# Shaping a minibinder against a Sphingobacterium nuclease domain

Target, a Staphylococcus nuclease (SNase) domain from Sphingobacterium: MSNVVRDSLFRVIKVIDGDTFWVEGRGRRFKVRFIGVDAPEIRNSQYKKKGYFASEAREFVRRLCEGKFVRLEYDVQSTDRYQRDLAYVYLEDGLFLNAALLQGGYAVVATFPPNVRYVDYFLELQRKARRKRNGLWAQ

Starting binder, 88 residues: MSDLERFLRYRLNDEAENIYYIAKRLKDEEAIKLAKELAKAIKKKDFEKAEEIMKKLIEHYKGKKDTYIVKALESFQEYLEEYRRAKR

Folding the sequences together gives this model.
């Protein structure tokens, strides 16, 4: 049983894509990049073309989070060079968003040290999603 | 090229760069060199060479436990297997 600090909750203002959103709380507005996962990107290239499953991943996050409150759990490195907060994201009901993305096949594992707290768990979730052909694995 | 095949091709490139970053953080000169060769092989679509290099990286870390580069290599292997399946 862990203590959750209520004033660490942040309201999700705008979902950008399947692994990034804007949040607001405690007088701050900032981007959060979800640790350990990588959702298909709309502009992974310079010539705009829909990334495979990118709209689906964004909509999954939007339906769960937009306008709602989330808890952010940080790992060793709290921000990246682009000034985004790096976090594990939990919904108010306890849903572990990073894990749910992998389970549903909306993202793949992306391991970037030193932020490796859940890497074994995430790999297990991805392997299961691949075996079930969930989401982006459904070909 | 299928959508999954295209996605996996980008994922393979990103993972090769991730492996390089991890090797740099570990200050592991052998792994840095191999990771650069891996990235080149992927860009050339030389997947047999990529597998050779990946095996060298895995062997390089044999007997070392809890290294995070091994986890990245496991992901790379899974993506390469899936990419080959998608091409068939």
């Amino acid at each position: 049983m862990s203590n959750v600090v209520r004033d660490s909750l942040f309201r999700v203002i705008k979902v950008i894509d399947g692994d990034t959103f804007w949040v607001e709380g405690r007088g701050r507005r900032f981007k959060v990049r979800f640790i350990g996962v990588d959702a298909p990107e709309i502009r992974n290239s310079q010539y705009k073309k829909k990334g495979y499953f990118a709209s689906e991943a964004r909509e999954f996050v939007r339906r769960l989070c937009e306008g709602k409150f989330v808890r952010l759990e940080y790992d060793v490195q709290s921000t990246d060079r682009y000034q985004r907060d790096l976090a594990y994201v939990y919904l108010e009901d306890g849903l572990f968003l990073n894990a749910a993305l992998l389970q549903g096949g909306y993202a793949v594992v992306a391991t970037f040290p030193p932020n490796v707290r859940y890497v074994d768990y995430f790999l297990e979730l991805q392997r299961k999603a691949r075996r079930k052909r969930n989401g982006l694995w459904a070909q | 090229m299928s959508d999954l095949e295209r996605f996996l091709r980008y994922r393979l490139n990103d993972e090769a760069e991730n492996i390089y970053y991890i090797a740099k953080r570990l200050k592991d000169e052998e792994a840095i060199k191999l990771a650069k060769e891996l990235a080149k092989a992927i860009k050339k679509k030389d997947f047999e060479k990529a597998e050779e290099i990946m095996k060298k990286l895995i062997e390089h870390y044999k007997g070392k436990k809890d290294t995070y580069i091994v986890k990245a290599l496991e992901s790379f292997q899974e993506y390469l297997e899936e990419y080959r399946r998608a091409k068939r």

The binder lays helices 1 and 4 across target loops bearing Val108, Pro113 and Trp137, and along a target helix bearing Leu123, Gln126, Arg127 and Arg130. All structures and effects here are computed, and none has been confirmed by experiment.

Each mutant is built on the current lead, the best design so far, and compared with it. Edited residues belong to the binder, and the residues they touch belong to the target.

## The ends of helix 1

Asp3, at the start of helix 1, rests against the target's Tyr52. Is the Asp3Tyr mutant predicted to outperform the starting design?

Result: No, it underperforms by a wide margin. The model cannot place the binder reliably, leaving no contacts to explain why.

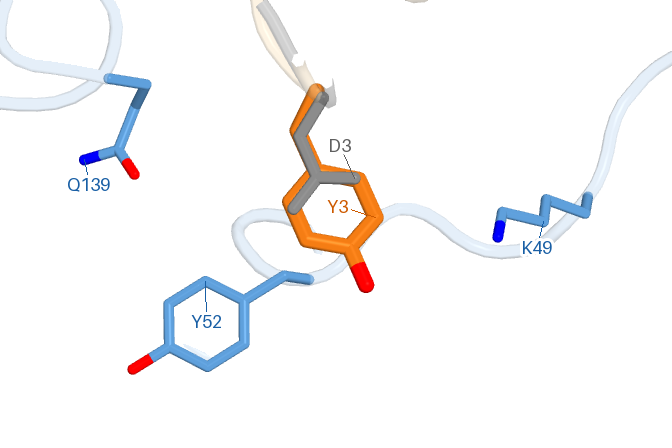
Asp3Tyr near target Lys49, Tyr52 and Gln139, with the old side chain gray, the new one orange and target residues blue. Throughout, dashed lines are the polar contacts of just the one model drawn; the discussion ignores those that don't recur across predictions.

What does Asp3Ile, replacing the same Tyr52 neighbour with a branched nonpolar residue, do to the predicted strength of the complex?

Result: It weakens it greatly, and the placement is again uncertain. The starting design may depend on this aspartate, whose charge generally suits the beginning of a helix.

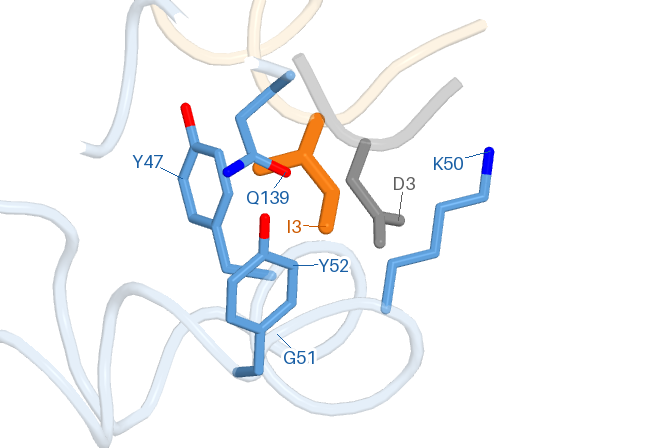
Asp3Ile with target Tyr47, Lys50, Tyr52 and Gln139.

Tyr21, farther along helix 1, only grazes the target's Phe112. What does Tyr21Lys do to predicted affinity?

Result: It raises it, and this mutant becomes the lead. Lys21 makes no lasting contact with the target, so the contacts do not account for the gain.

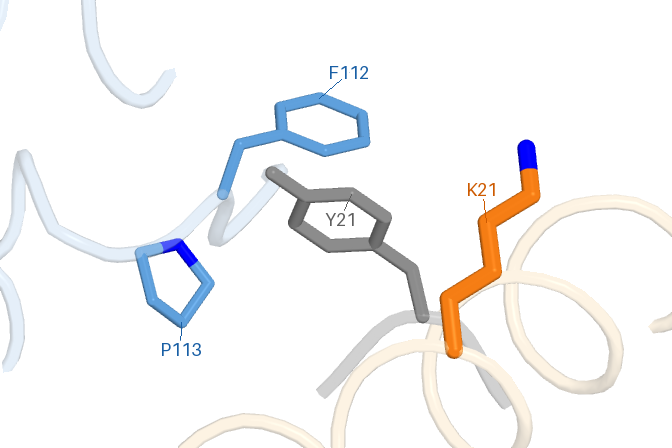
Tyr21Lys beside target Phe112 and Pro113.

## Around Gln126 and Trp137

Ser75, in helix 4, just reaches the target's Leu123. Is the binder with Ser75Asn modelled as weaker or stronger?

Result: Much stronger, and the edit is kept. Asn75 lies against Leu123 and hydrogen bonds to Gln126, probably because its longer amide side chain spans a gap that serine cannot. The binder's Leu8 also meets Trp137 and its Asp3 gains a backbone hydrogen bond with Gln139, while its Glu74 loses a salt bridge to Arg127.

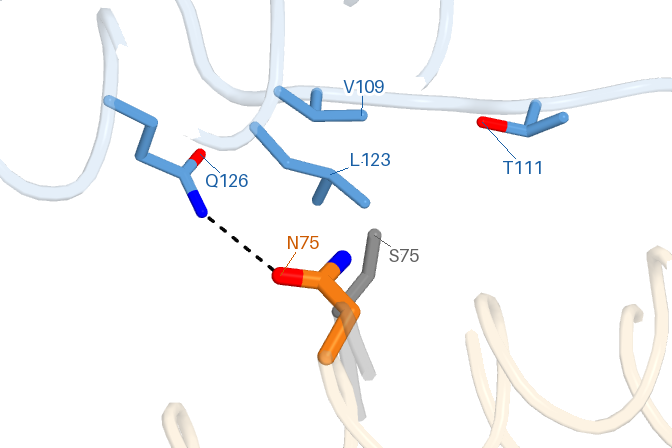
Ser75Asn among target Val109, Thr111, Leu123 and Gln126.

Leu8, in helix 1, now leans on the target's Trp137. Following Leu8Lys, how does predicted binding compare with the current lead?

Result: It is far worse, with no dependable bound arrangement. A charged group may be poorly accommodated in this nonpolar spot.

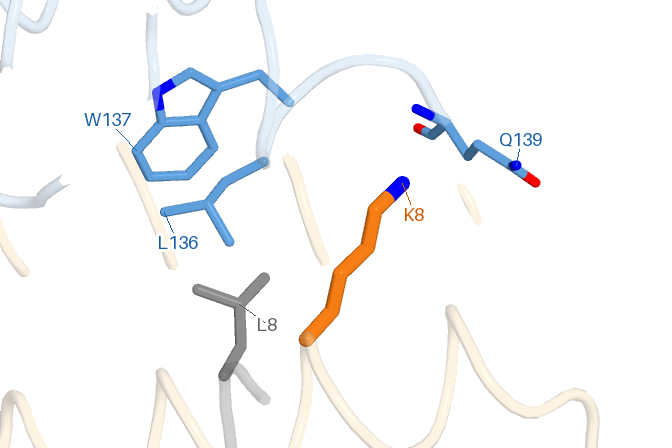
Leu8Lys near target Leu136, Trp137 and Gln139.

In helix 1, Arg11 forms a salt bridge with the target's Asp38 and touches Val108, Asn18 hydrogen bonds to the Thr111 backbone and touches Phe112, and Arg25 meets Pro113. The binder's Leu38, in helix 2, has no regular target contact. Does Arg11Leu/Asn18Arg/Arg25Tyr/Leu38Val reduce the predicted hold?

Result: No, the hold becomes firmer, and all four edits carry forward. Leu11 contacts Val108 and Trp137, Arg18 lies along Ala110 and Thr111, Tyr25 rests on Pro113, and Val38 stays clear. Added nonpolar contact may outweigh the lost polar bonds, which include one from the binder's Tyr79 to the Val109 backbone. No single edit can take the credit.

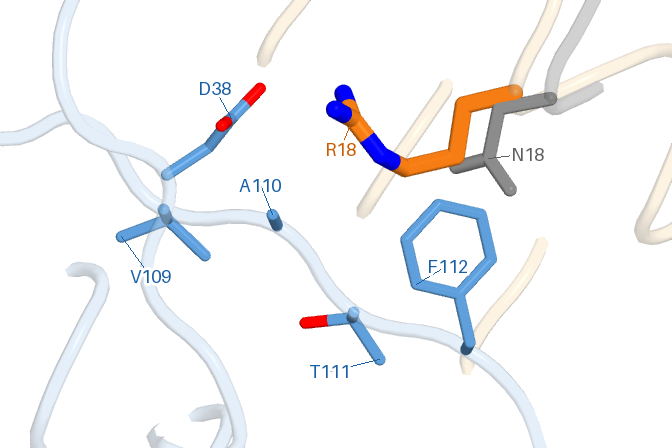
Asn18Arg with target Asp38, Ala110, Thr111 and Phe112.

## The rim and the arginine patch

In the current lead, Asp3 no longer has a consistent target partner. Is Asp3Ile predicted to outperform this lead?

Result: No, they perform alike, and Asp3 stays. Ile3 reaches the target's Gln139, while the binder's Phe7 shifts from Pro40 to Ile42 and Trp137. This edit was very costly earlier, so the improved interface may depend less on position 3.

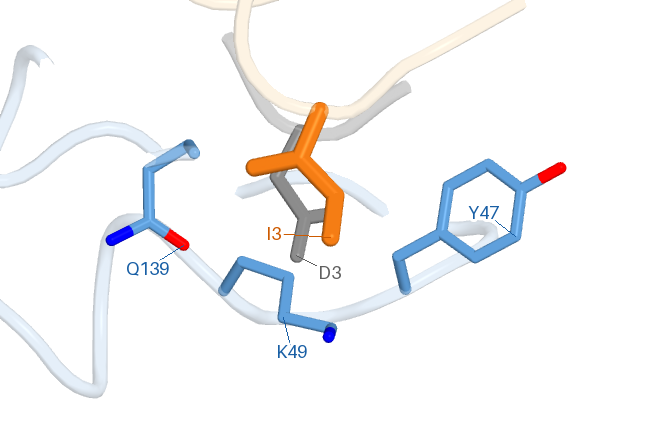
Asp3Ile near target Tyr47, Lys49 and Gln139.

Leu80 sits in helix 4 without engaging the target. What does Leu80Val do to the computed strength of the complex?

Result: Nothing notable, and the edit is dropped. Val80 is also out of reach, which probably explains the tolerance. The target's Trp137 gains contact with the binder's Glu82 and loses it with Leu11.

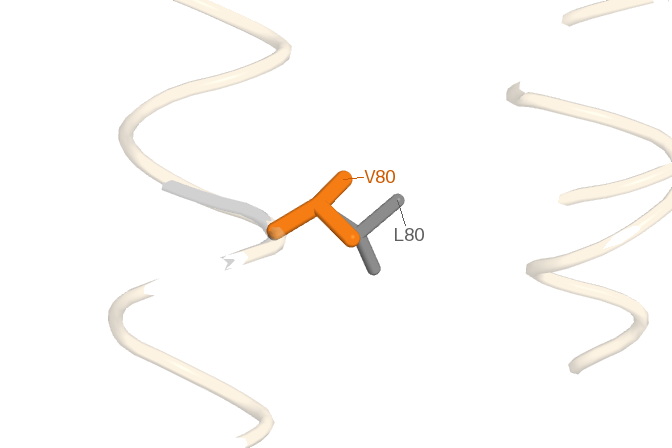
Leu80Val, with no target residue close enough to draw.

Glu78, in helix 4, lies against the target's Arg127 and forms salt bridges with it and Arg130. What does Glu78Tyr do to expected affinity?

Result: It lowers it sharply, and the binder's position becomes uncertain. The likely cause is the loss of a negative charge facing these arginines, though the ring's bulk could also matter.

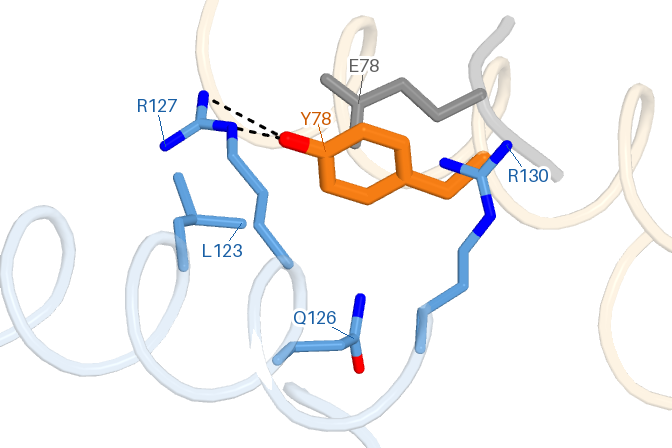
Glu78Tyr facing target Leu123, Gln126, Arg127 and Arg130.

In helix 1, Leu8 now skims the target's Trp137, Arg18 contacts Ala110 and Thr111, and Lys21 has settled against Phe112. In helix 4, Glu82 touches Arg130 and forms a salt bridge with Arg133. Is the binder with Leu8Gln/Arg18Met/Lys21Leu/Glu82Ser predicted to be weaker or stronger?

Result: Much weaker, with no trustworthy model of the complex. Losing the acid at 82 or making position 8 polar could each contribute, but the four edits cannot be separated.

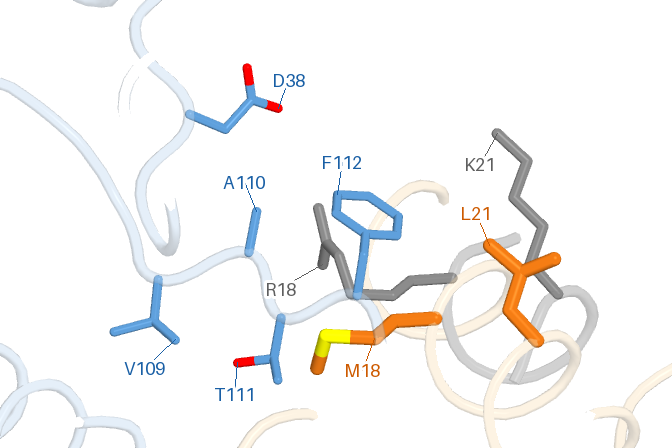
Arg18Met/Lys21Leu near target Ala110, Thr111 and Phe112.

## The nonpolar surfaces

Phe7, in helix 1, nestles among the target's Pro40, Val108 and Leu136. Following Phe7Leu, how does modelled binding compare with the current lead?

Result: It is comparable, and Phe7 remains. Leu7 keeps Leu136 and trades the other partners for Ile42, suggesting that this patch accepts nonpolar bulk without requiring a ring.

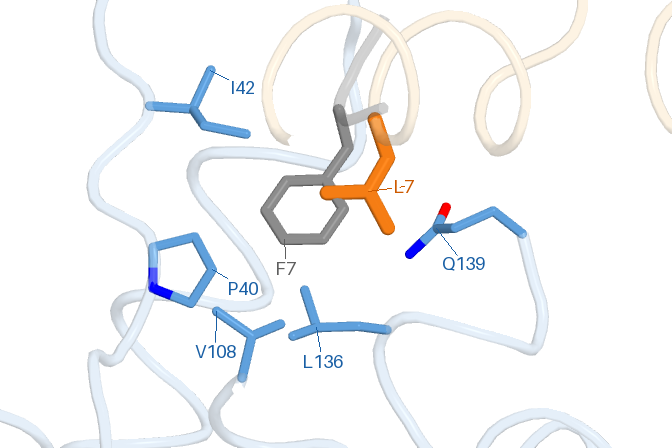
Phe7Leu among target Pro40, Ile42, Val108 and Leu136.

Leu8 still makes only glancing contact with the target's Trp137. Does Leu8Met reduce the predicted hold?

Result: No, the hold is essentially unaffected, and Leu8 stays. Met8 rests on Trp137, while the binder's Tyr79 loses contact with that ring. Alongside the lysine result, this suggests that position 8 prefers a nonpolar side chain but allows some variety in shape.

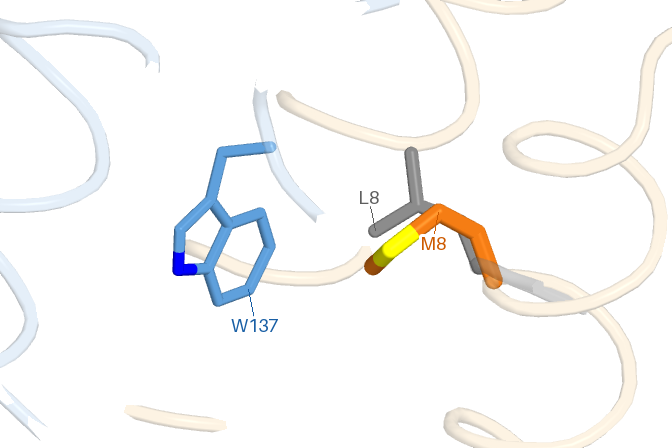
Leu8Met beside target Trp137.

Ala72, in helix 4, makes no sustained contact with the target. Is the Ala72Leu mutant predicted to outperform the current lead?

Result: Yes, it outperforms it and becomes the lead. Leu72 reaches Thr111, Val119 and Leu123, apparently filling a largely nonpolar hollow that alanine leaves empty. The binder's Tyr68 also gains contact with Val119, and its Phe7 with Trp137.

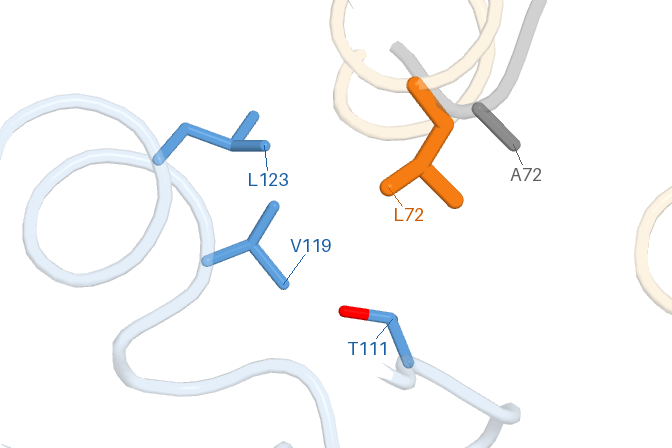
Ala72Leu among target Thr111, Val119 and Leu123.

Tyr68, one turn earlier in helix 4, covers the target's Thr111, Val116 and Val119. What does Tyr68Gly do to the predicted strength of the complex?

Result: It weakens it severely. Gly68 merely brushes Asp120, and the binder's Leu4, Glu78 and Glu82 lose close packing with Trp137, Arg127 and Arg130, respectively. Removing the ring probably uncovers the nonpolar patch, and glycine may also loosen the helix.

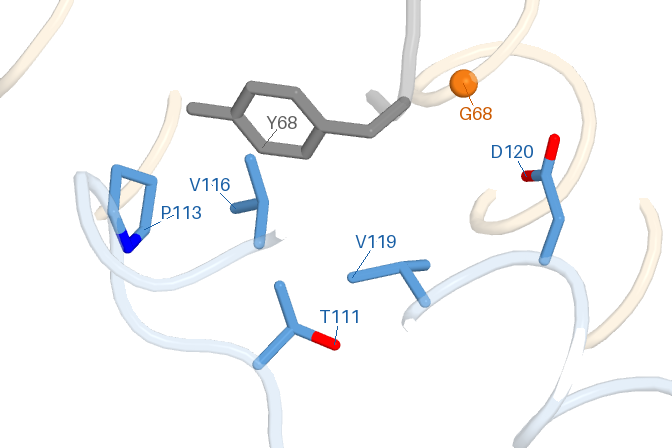
Tyr68Gly with target Thr111, Val116, Val119 and Asp120.

## Charge and polarity across the site

In helix 1, Leu11 contacts the target's Val108 and Trp137, and Glu15 lightly touches Val109. In helix 4, Glu78 pairs with Arg127 and Arg130, and Glu82 with Arg133. What does Leu11Asn/Glu15Lys/Glu78Val/Glu82Tyr do to computed affinity?

Result: It lowers it steeply, and no reliable placement emerges. Removing both acids from the arginine patch is a plausible cause, in line with Glu78Tyr, but the helix 1 edits may share the blame.

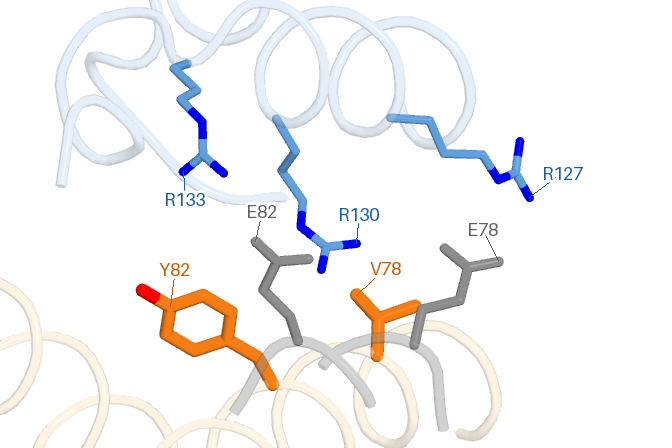
Glu78Val/Glu82Tyr facing target Arg127, Arg130 and Arg133.

Tyr10, in helix 1, makes marginal contact with the target's Arg43. Is the binder with Tyr10Lys expected to be weaker or stronger?

Result: Neither, so the lead is unchanged. Lys10 finds no regular partner, and the ring it replaces probably contributes little at this edge.

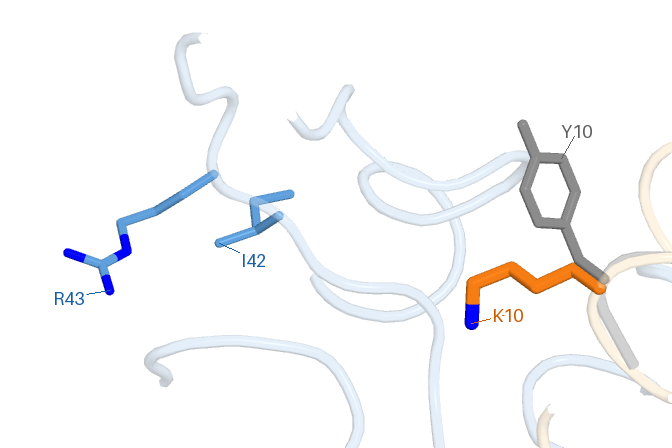
Tyr10Lys near target Ile42 and Arg43.

Arg6, also in helix 1, just brushes the target's Tyr47. Following Arg6Val, how does predicted binding compare with the current lead?

Result: It is much the same, and Arg6 is retained. Val6 only grazes Ile42, so neither side chain seems close enough to matter.

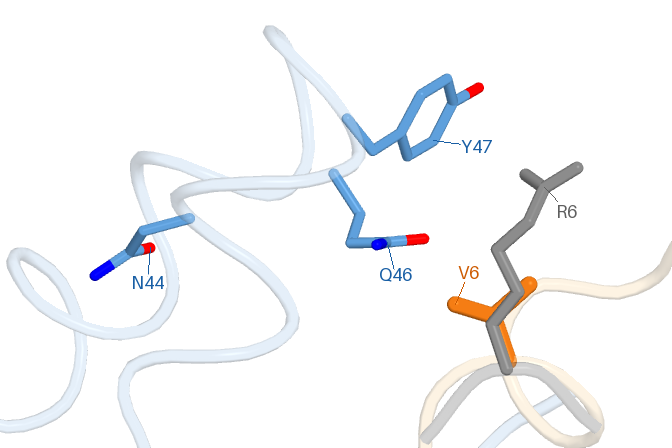
Arg6Val near target Asn44, Gln46 and Tyr47.

Leu72 sits against the target's Thr111, Val119 and Leu123. Does Leu72Asp reduce the modelled hold?

Result: Yes, the hold is reduced, and Leu72 stays. Asp72 keeps none of these contacts, and the binder's Phe7 and Leu11 lose Trp137 as its Asp3 and Phe7 meet Tyr52. Like alanine, aspartate is probably too short for the hollow, and its charge is a poor match for the lining.

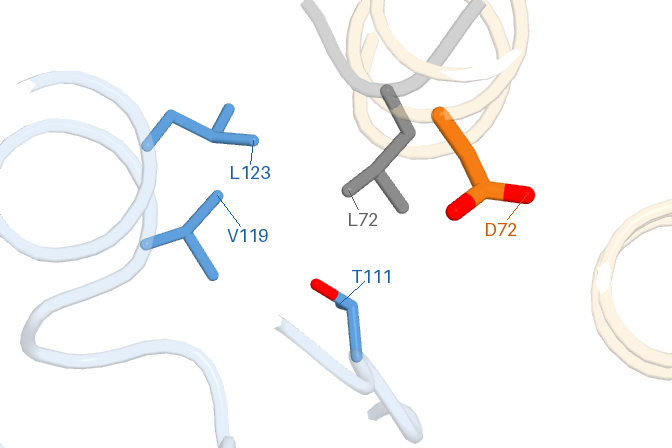
Leu72Asp with target Thr111, Val119 and Leu123.

## What the target wants

The best design carries Arg11Leu/Asn18Arg/Tyr21Lys/Arg25Tyr/Leu38Val/Ala72Leu/Ser75Asn. Its interface is modelled with confidence, and it is predicted to bind far better than the start.

Final binder: MSDLERFLRYLLNDEAERIYKIAKYLKDEEAIKLAKEVAKAIKKKDFEKAEEIMKKLIEHYKGKKDTYIVKLLENFQEYLEEYRRAKR

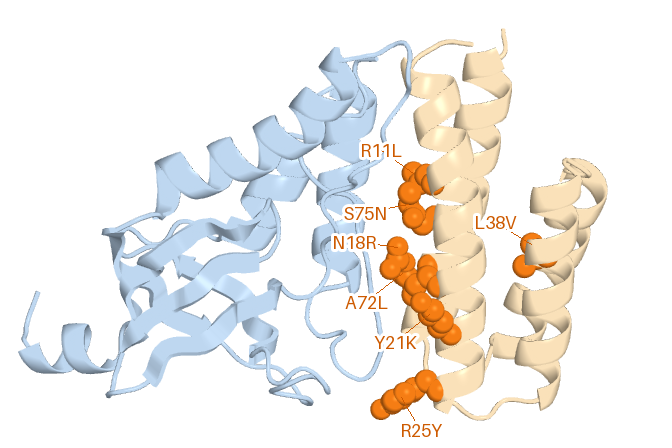
The final complex, with the target pale blue, the binder pale orange and side chains that differ from the start as orange spheres.

On helix 4, the predictions favor large side chains over the target's Thr111, Val116, Val119 and Leu123, supplied by Tyr68 and Leu72. They favor an amide at binder position 75 to hydrogen bond with Gln126, which the binder's Tyr79 also engages. Glutamates at 78 and 82 complement the target's Arg127, Arg130 and Arg133, though only 78 is tested alone, and the binder's Lys71 pairs with Asp120.

On helix 1, they favor nonpolar residues at 4, 7, 8 and 11 around the target's Val108, Leu136 and Trp137, while the binder's Ile22 and Tyr25 cover Pro113. Support for Leu11 and Tyr25 comes only from combined edits. Binder positions 6, 10 and 80 tolerate the substitutions tried, and tolerance at 3 depends on the rest of the design.

The changes the predictions disfavor are lysine at binder position 8, aspartate at 72, stripping the side chain from 68, and giving up the acid at 78.